# Nanobody variants against a Halobacterial output domain-containing protein

The target is a Halobacterial output domain-containing protein from Alphaproteobacteria.

Target sequence: MYGITLECYDVPAAAEDEAARDITEAVRLHYPHEHNVSCTFVDGKLRLAAENDYDAQGLNLMDESSDNICAYVEPFDGHLKLVSVETLR

Starting nanobody, numbered sequentially along the chain: EVQLVESGGGLVQPGRSLTLSCAASGFPFYWYRVGWYRQAPGKQRELVAAIMADIINYADSVKGRFTISRDNAKNSIYLQMNSLRPEDTALYYCARVRLSPVTGDDVWGQGTQVTVSS

Co-folded model of the target and the binder:
Amino acid sequence: MYGITLECYDVPAAAEDEAARDITEAVRLHYPHEHNVSCTFVDGKLRLAAENDYDAQGLNLMDESSDNICAYVEPFDGHLKLVSVETLR
Amino acid sequence: EVQLVESGGGLVQPGRSLTLSCAASGFPFYWYRVGWYRQAPGKQRELVAAIMADIINYADSVKGRFTISRDNAKNSIYLQMNSLRPEDTALYYCARVRLSPVTGDDVWGQGTQVTVSS
């Protein structure tokens, strides 16, 4: 099991809390294989985290999250970064 | 409409360089995994290089010789190909290819031919 953390920078302040909730719900709905999904706003950044059993490099979560971030954070000039991938249990 | 258009292919001698370009329209380019794939006659299409946000991947066969880059303002990616070999001869495609097991909405360009020959 891998725990993956992404950060999205330069999010418009007016959208922060609403976007975090909407992104969390959308990832849970569209990607039911992702577990313990959370998206929170911290220090001007959205932090998205999820757990799965196949994404050792975090690339699949980055690919999945792009649709959801684009849908709920607009207009957006920010950056998406992979923060960490941890091997769990 | 989502479109990818390649350019810059041609005939070059071994050891020379070539730059491919790909322009995208219809989607926010930065957010998706986009890259270069190639197919030689009689072979399967293979990844050459891909970029997603700040992450770049290269096939082992081109690492150190090819460089992918992105210009977000022009919604374009480039492939700088140095030290070309006859084995690099192929039809080169620009593509947006999804990694997620639940998505399958891939977009492919028409391809640009690269031929490396004496």

All structures and binding outcomes below are computational predictions, and none has been measured.

## Variant 1: arginine 33 to leucine

The first variant changes arginine 33 to leucine in the binder's CDR1 loop, where the arginine makes no steady contact with the target. It comes out behind the starting design in the prediction, so the start remains the incumbent, the best design so far.

The leucine variant cannot be placed on the target with confidence. Direct contacts do not explain the loss, although Arg33 may support the neighbouring loops or offer a favourable charge near the target's acidic residues.

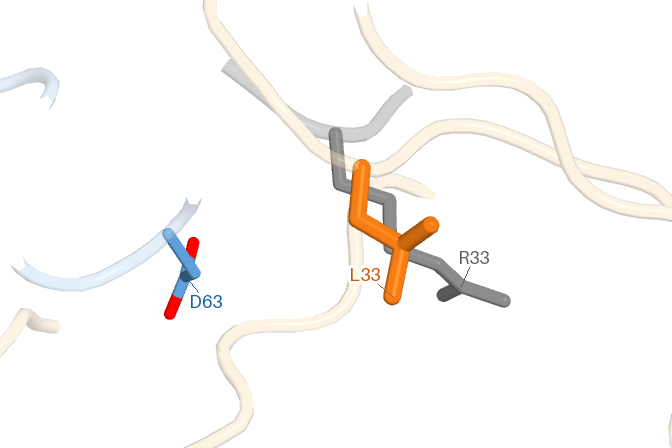
Arginine 33 to leucine near target Asp63, with the old side chain in gray, the new one in orange and the target in blue. In every panel, a dashed line is a polar contact in that particular model; the text goes by what most predictions agree on, which may be fewer bonds.

## Variant 2: methionine 52 to lysine and leucine 99 to phenylalanine

This variant combines methionine 52 to lysine in CDR2 with leucine 99 to phenylalanine in CDR3. Met52 rests against Leu59, Met62 and Asp63 on a target helix. Leu99 lies against target Leu59, Asn60 and Asp63, and its backbone hydrogen-bonds to Asn60 and Asp63.

The pair comes out far behind in the prediction and yields no reliable pose. Lysine may bring charge into a largely nonpolar patch, and a rigid ring may fit poorly where leucine sat, but the effects cannot be separated.

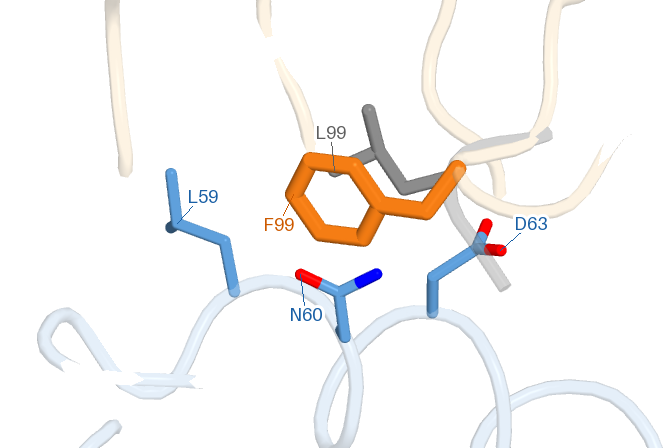
Leucine 99 to phenylalanine, overlaid on the earlier design's pose, with target Leu59, Asn60 and Asp63.

## Variant 3: tyrosine 32 to glutamate

The mutation is tyrosine 32 to glutamate in CDR1, replacing a residue that hydrogen-bonds to target Asp67. The prediction puts it far behind the incumbent.

No dependable binding arrangement emerges. Glutamate removes the ring and its hydrogen-bond donor, and its negative charge is probably repelled by Asp67.

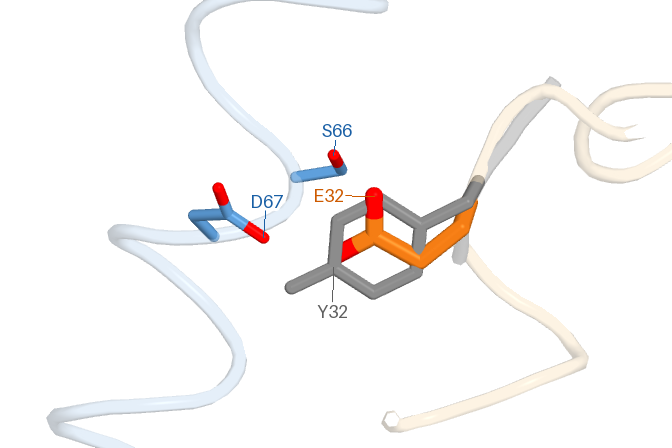
Tyrosine 32 to glutamate beside target Ser66 and Asp67.

## Variant 4: tyrosine 32 to leucine and arginine 98 to threonine

Here tyrosine 32 to leucine accompanies arginine 98 to threonine in CDR3. Tyr32 hydrogen-bonds to target Asp67, while Arg98 forms salt bridges with target Asp63 and Asp67, lies against Asp63 and bonds to its backbone.

The variant falls far behind in the prediction, and its position on the target is uncertain. Neither replacement can pair with a negative charge as arginine does, so the acidic face of the helix likely loses its partners. Each mutation's share of the loss is unknown.

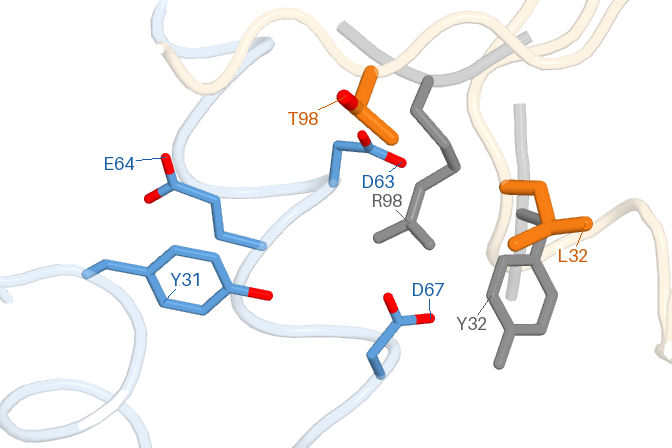
Arginine 98 to threonine and tyrosine 32 to leucine, with target Tyr31, Asp63, Glu64 and Asp67.

## Variant 5: tyrosine 30 to asparagine

Changing tyrosine 30 to asparagine replaces a CDR1 residue that hydrogen-bonds to the backbone of target Leu80, in a strand. The result is about level with the incumbent in the prediction and is not carried forward.

Asn30 only grazes target Gly78, and the binder's Trp31 gains a contact with the same glycine. The tyrosine and its hydrogen bond appear dispensable, or else the new packing makes up for them.

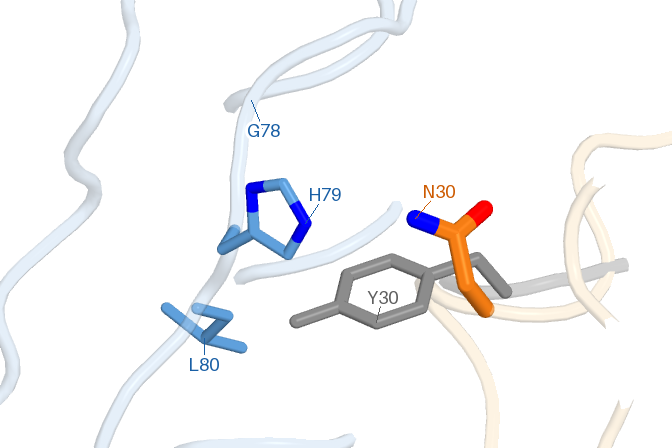
Tyrosine 30 to asparagine near target Gly78, His79 and Leu80.

## Variant 6: tyrosine 30 to phenylalanine and aspartate 54 to tyrosine

This variant pairs tyrosine 30 to phenylalanine with aspartate 54 to tyrosine in CDR2. Tyr30 bonds to the backbone of target Leu80, whereas Asp54 has no lasting target contact. Together the mutations come out behind in the prediction.

The modelled complex is too uncertain to assign contacts. Since asparagine is tolerated at position 30 without the Leu80 bond, losing that bond is an unlikely sole cause. The bulky Tyr54 or a wholly nonpolar ring at position 30 could be responsible.

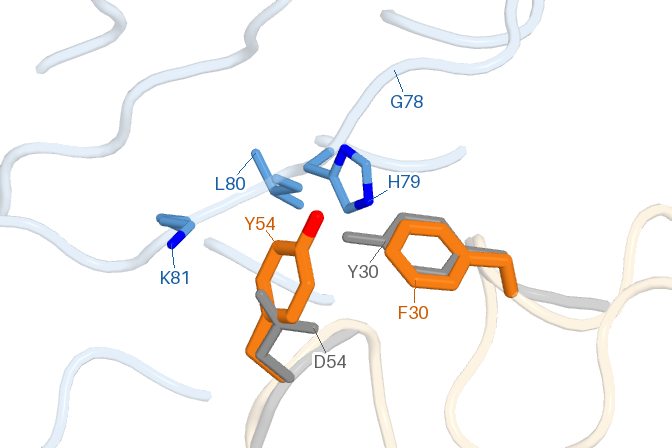
Tyrosine 30 to phenylalanine and aspartate 54 to tyrosine, overlaid on the earlier design's pose, with target Gly78, His79, Leu80 and Lys81.

## Variant 7: tryptophan 31 to leucine

The next mutation is tryptophan 31 to leucine in CDR1. The tryptophan occupies a mostly hydrophobic site formed by target Cys8, Ser66, Ile69, Cys70 and Leu80. The prediction shows a near tie, and the incumbent stays.

Leu31 touches target Ile69 and Phe76 and hydrogen-bonds through its backbone to Ser66, while binder Tyr30 gains a bond to the Phe76 backbone. These gains may offset the lost contacts with Cys8, Cys70 and Leu80, suggesting that the site does not require an aromatic ring.

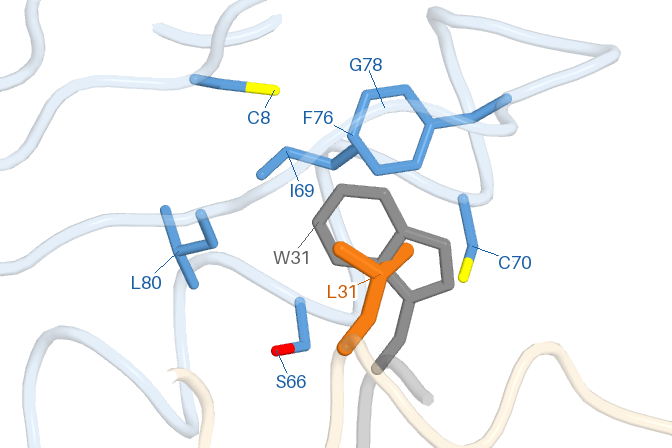
Tryptophan 31 to leucine among target Cys8, Ser66, Ile69, Cys70, Phe76, Gly78 and Leu80.

## Variant 8: threonine 103 to methionine

In CDR3, threonine 103 to methionine alters a residue that leans on the target's Tyr31. The variant comes out roughly even in the prediction and is not retained.

Met103 keeps that contact and also reaches target His30. The added contact may be too peripheral to matter.

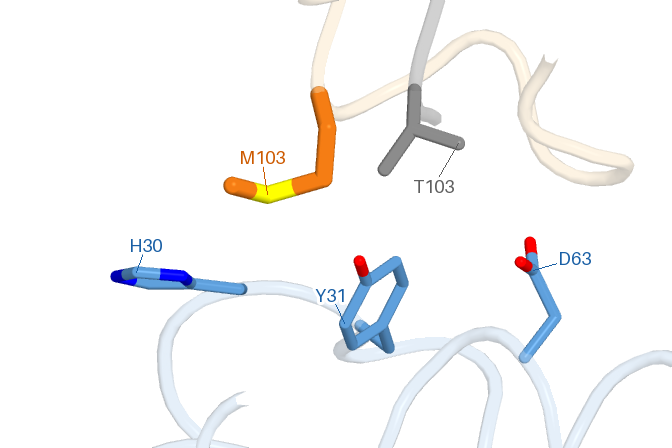
Threonine 103 to methionine with target His30, Tyr31 and Asp63.

## Variant 9: alanine 53 to isoleucine and leucine 99 to alanine

Alanine 53 to isoleucine in CDR2 is made together with leucine 99 to alanine. Ala53 touches target Met62, and Leu99 covers target Leu59, Asn60 and Asp63. In the prediction, this combination trails the incumbent by a wide margin.

No trustworthy pose results. The branched isoleucine may crowd Met62, and alanine at position 99 would give up most of leucine's packing on the helix. Either could account for the loss.

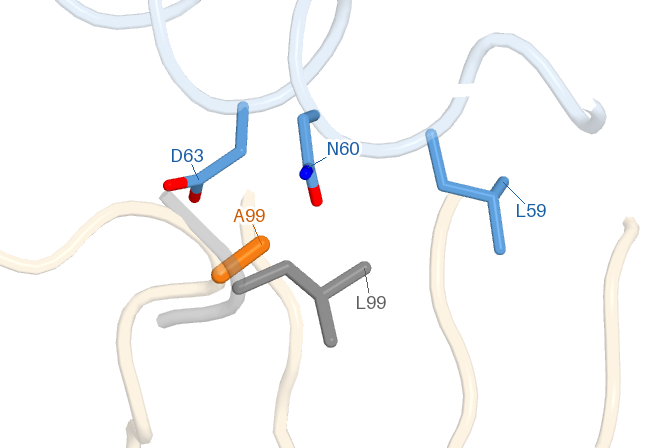
Leucine 99 to alanine against target Leu59, Asn60 and Asp63.

## Variant 10: tryptophan 31 to methionine

This variant changes tryptophan 31 to methionine, at the site lined by target Cys8, Ser66, Ile69, Cys70 and Leu80. It comes out ahead in the prediction and becomes the incumbent.

Met31 keeps all of those partners and adds target Phe76 and His79, although binder Ser100 loses its backbone hydrogen bond to target Asp63. A flexible, unbranched side chain probably follows the shape of this site better than rigid tryptophan, while reaching farther than leucine.

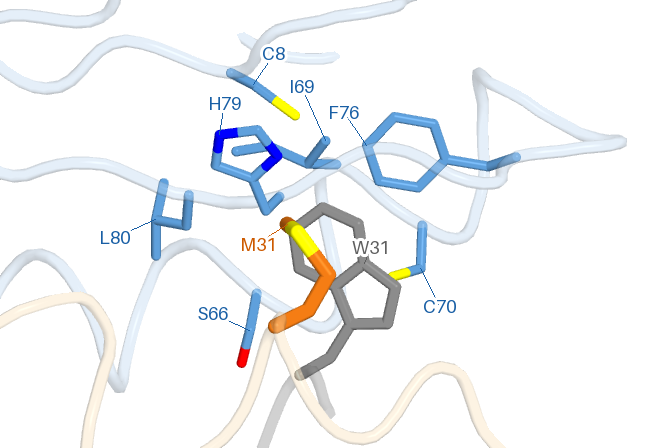
Tryptophan 31 to methionine among target Cys8, Ser66, Ile69, Cys70, Phe76, His79 and Leu80.

## Variant 11: tyrosine 32 to leucine and valine 102 to tryptophan

With Met31 in place, tyrosine 32 to leucine is combined with valine 102 to tryptophan in CDR3. Tyr32 now lies along target Ser66, Asp67 and Cys70 and hydrogen-bonds to Asp67, while Val102 touches target Tyr31. The prediction places the variant behind the incumbent.

Leu32 preserves the packing but not the hydrogen bond, and Trp102 contacts target Tyr31 and His33, bonding to the latter. The binder shifts: its Tyr30 moves from target His79 to Cys70, Ala53 settles against target Leu80, Asp54 bonds to target His79, and Thr103 lets go of target Asp63. The new contacts apparently fail to repay the bonds lost at the target's aspartates, though neither mutation is tested alone.

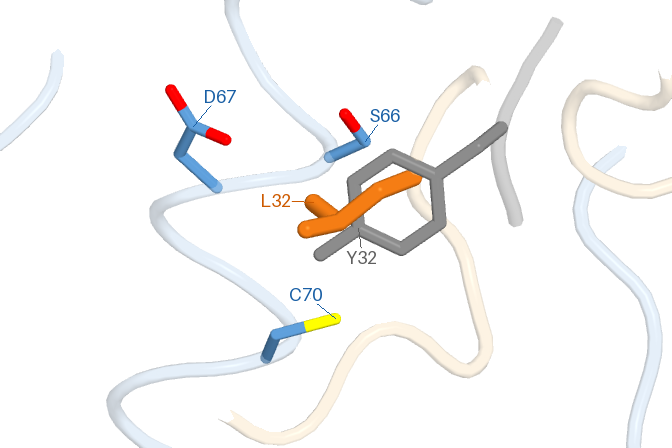
Tyrosine 32 to leucine beside target Ser66, Asp67 and Cys70.

## Variant 12: methionine 31 to tyrosine and alanine 53 to phenylalanine

The mutations are methionine 31 to tyrosine and alanine 53 to phenylalanine. Met31 fills the site around target Cys8, Ile69, Cys70, Phe76 and Leu80, while Ala53 only brushes target Met62, Leu80, Lys81 and Leu82.

The variant lands far behind in the prediction, with no well-defined placement. Because position 31 accommodates tryptophan in the starting design, crowding by Phe53 is a plausible cause, but losing methionine's fit may also contribute.

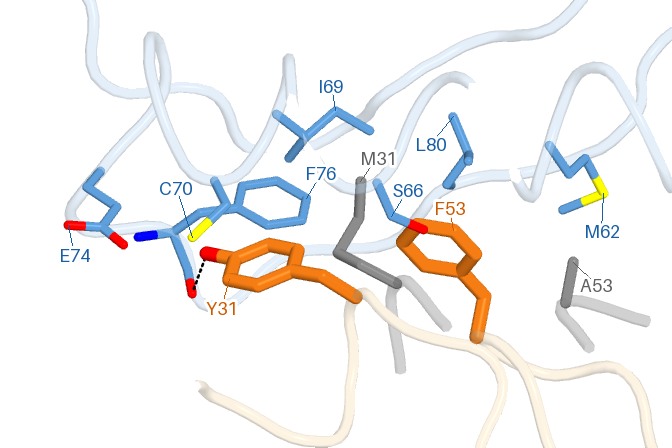
Methionine 31 to tyrosine and alanine 53 to phenylalanine, with target Met62, Ser66, Ile69, Cys70, Glu74, Phe76 and Leu80.

## Variant 13: tyrosine 32 to asparagine and arginine 98 to tyrosine

Tyrosine 32 to asparagine is paired with arginine 98 to tyrosine. Tyr32 packs along the target helix and bonds to Asp67, and Arg98 forms salt bridges with target Asp63 and Asp67. The prediction leaves this pair far behind.

Asn32 hydrogen-bonds to target Ser66, and Tyr98 touches and bonds to Asp67, but the salt bridges are gone. Binder Tyr30 leaves target His79 for Cys70, Val73 and Pro75, Ile55 loses target Leu59, and Thr103 loses its bond to Asp63. Neutral hydrogen bonds seem a poor substitute for the combined charge pairing and ring packing.

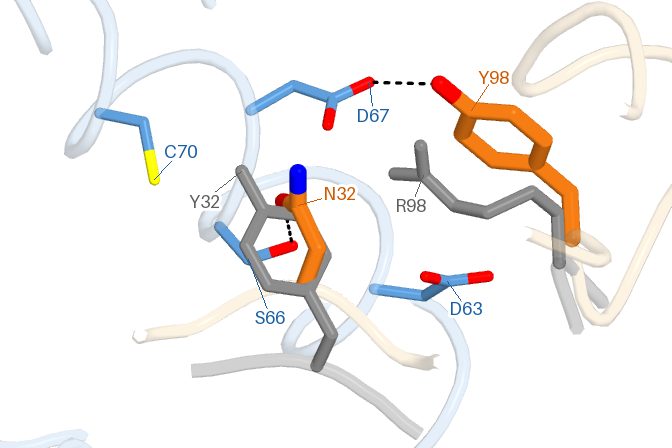
Tyrosine 32 to asparagine and arginine 98 to tyrosine, with target Asp63, Ser66, Asp67 and Cys70.

## Variant 14: tyrosine 30 to serine and methionine 52 to phenylalanine

This variant joins tyrosine 30 to serine with methionine 52 to phenylalanine. In the incumbent, Tyr30 rests on target His79, and Met52 on target Met62 and Asp63. The pair comes out ahead in the prediction, and both mutations pass into the new incumbent.

Ser30 keeps the His79 contact, hydrogen-bonds to the backbone of target Gly78 and forms a backbone-to-backbone bond with target Leu80. Phe52 retains methionine's partners and adds Leu80. Binder Ala53 also closes on Met62, while Met31 loses its packing on target Ser66. The small serine may let CDR1 approach the strand while the ring fills nonpolar space between helix and strand, but neither can be credited alone.

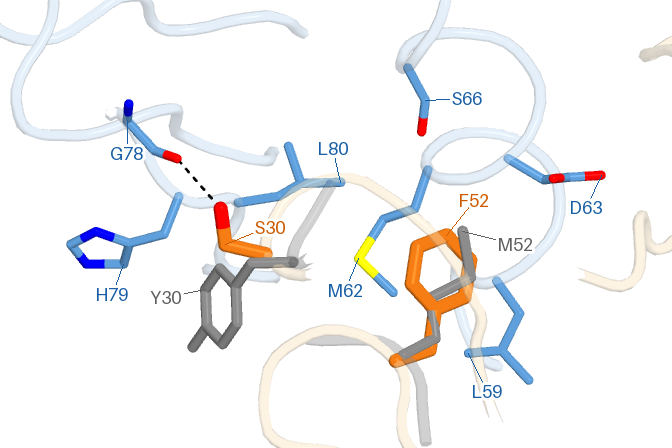
Methionine 52 to phenylalanine and tyrosine 30 to serine, with target Leu59, Met62, Asp63, Ser66, Gly78, His79 and Leu80.

## Variant 15: alanine 53 to tyrosine

Alanine 53 to tyrosine replaces the binder's methyl group that sits against target Met62. This single mutation comes out far behind in the prediction.

Tyr53 touches target Met62, Gly78 and Leu80 and bonds to Ser66, and binder Val102 regains contact with target Tyr31. However, binder Ser30 loses its interactions with Gly78, His79 and Leu80. The ring likely wedges CDR1 away from the strand, consistent with the losses in the paired variants that also enlarge position 53.

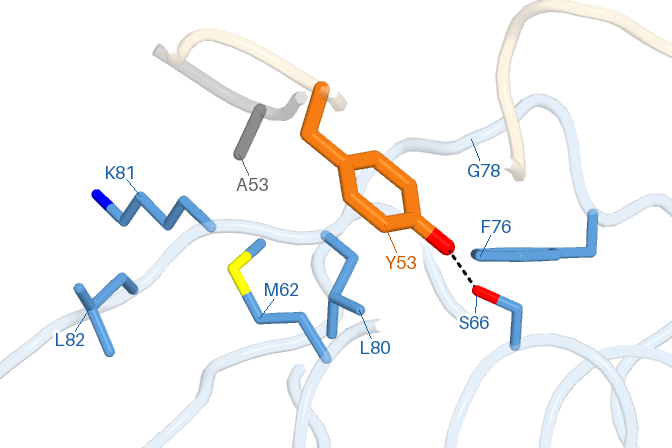
Alanine 53 to tyrosine among target Met62, Ser66, Phe76, Gly78, Leu80, Lys81 and Leu82.

## Variant 16: serine 30 to aspartate

The mutation serine 30 to aspartate affects a residue that touches target His79 and bonds to the backbones of Gly78 and Leu80. The prediction has it about level, so the incumbent keeps Ser30.

Asp30 gives up those backbone bonds but both touches and hydrogen-bonds to His79. The exchange appears even, suggesting that small polar residues can serve here in different ways.

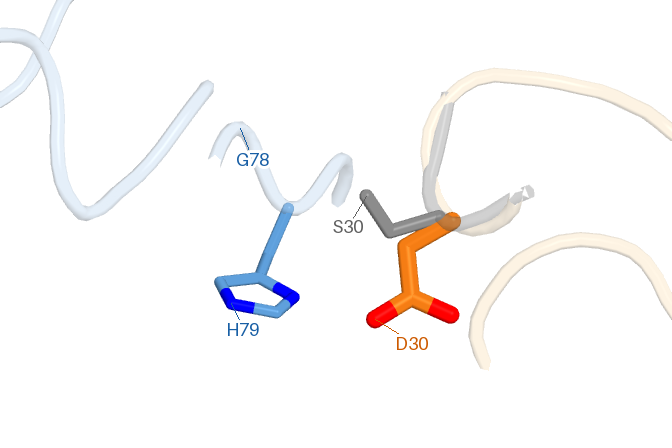
Serine 30 to aspartate beside target Gly78 and His79.

## The final design and what the target favors

The best design is variant 14, which carries tyrosine 30 to serine, tryptophan 31 to methionine and methionine 52 to phenylalanine. It comes out far ahead of the start in the prediction, and its interface is modelled with moderate confidence.

Final sequence: EVQLVESGGGLVQPGRSLTLSCAASGFPFSMYRVGWYRQAPGKQRELVAAIFADIINYADSVKGRFTISRDNAKNSIYLQMNSLRPEDTALYYCARVRLSPVTGDDVWGQGTQVTVSS

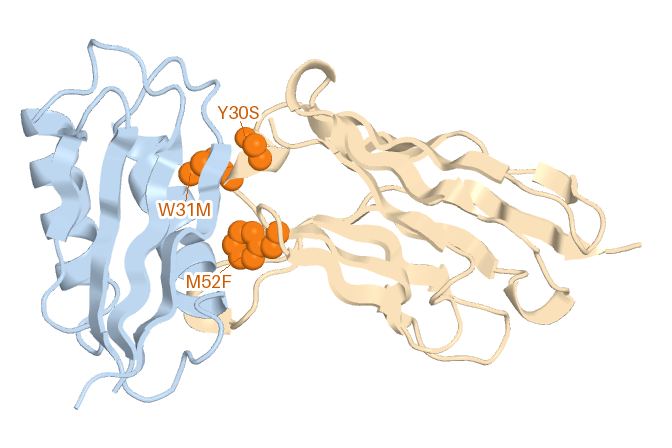
The whole final complex, with the target in pale blue, the binder in pale orange and the side chains that differ from the start as orange spheres.

The predictions favor a binder that meets the target's acidic Asp63 and Asp67 with a positive charge and hydrogen-bond donors, supplied by Arg98 and Tyr32. Every variant that replaces either falls behind, although Arg98 is changed only together with Tyr32. Binder Leu99 and Ile55 cover the same helix near target Leu59, and Leu99 seems best kept, again on the evidence of paired mutations.

On the nonpolar surface between the target's helix and strand, the predictions favor flexible methionine at binder position 31 and a hydrophobic residue at 52, where phenylalanine comes out ahead alongside Ser30. Position 30 accepts small polar side chains near target Gly78 to Leu80, and position 53 appears to need one as small as alanine.

The changes to avoid are negative charge at binder position 32, bulk at 53, leucine in place of Arg33 and, less certainly, lysine at 52. Added contacts do not by themselves improve predicted binding, especially when they displace existing bonds to the target's acidic helix or strand.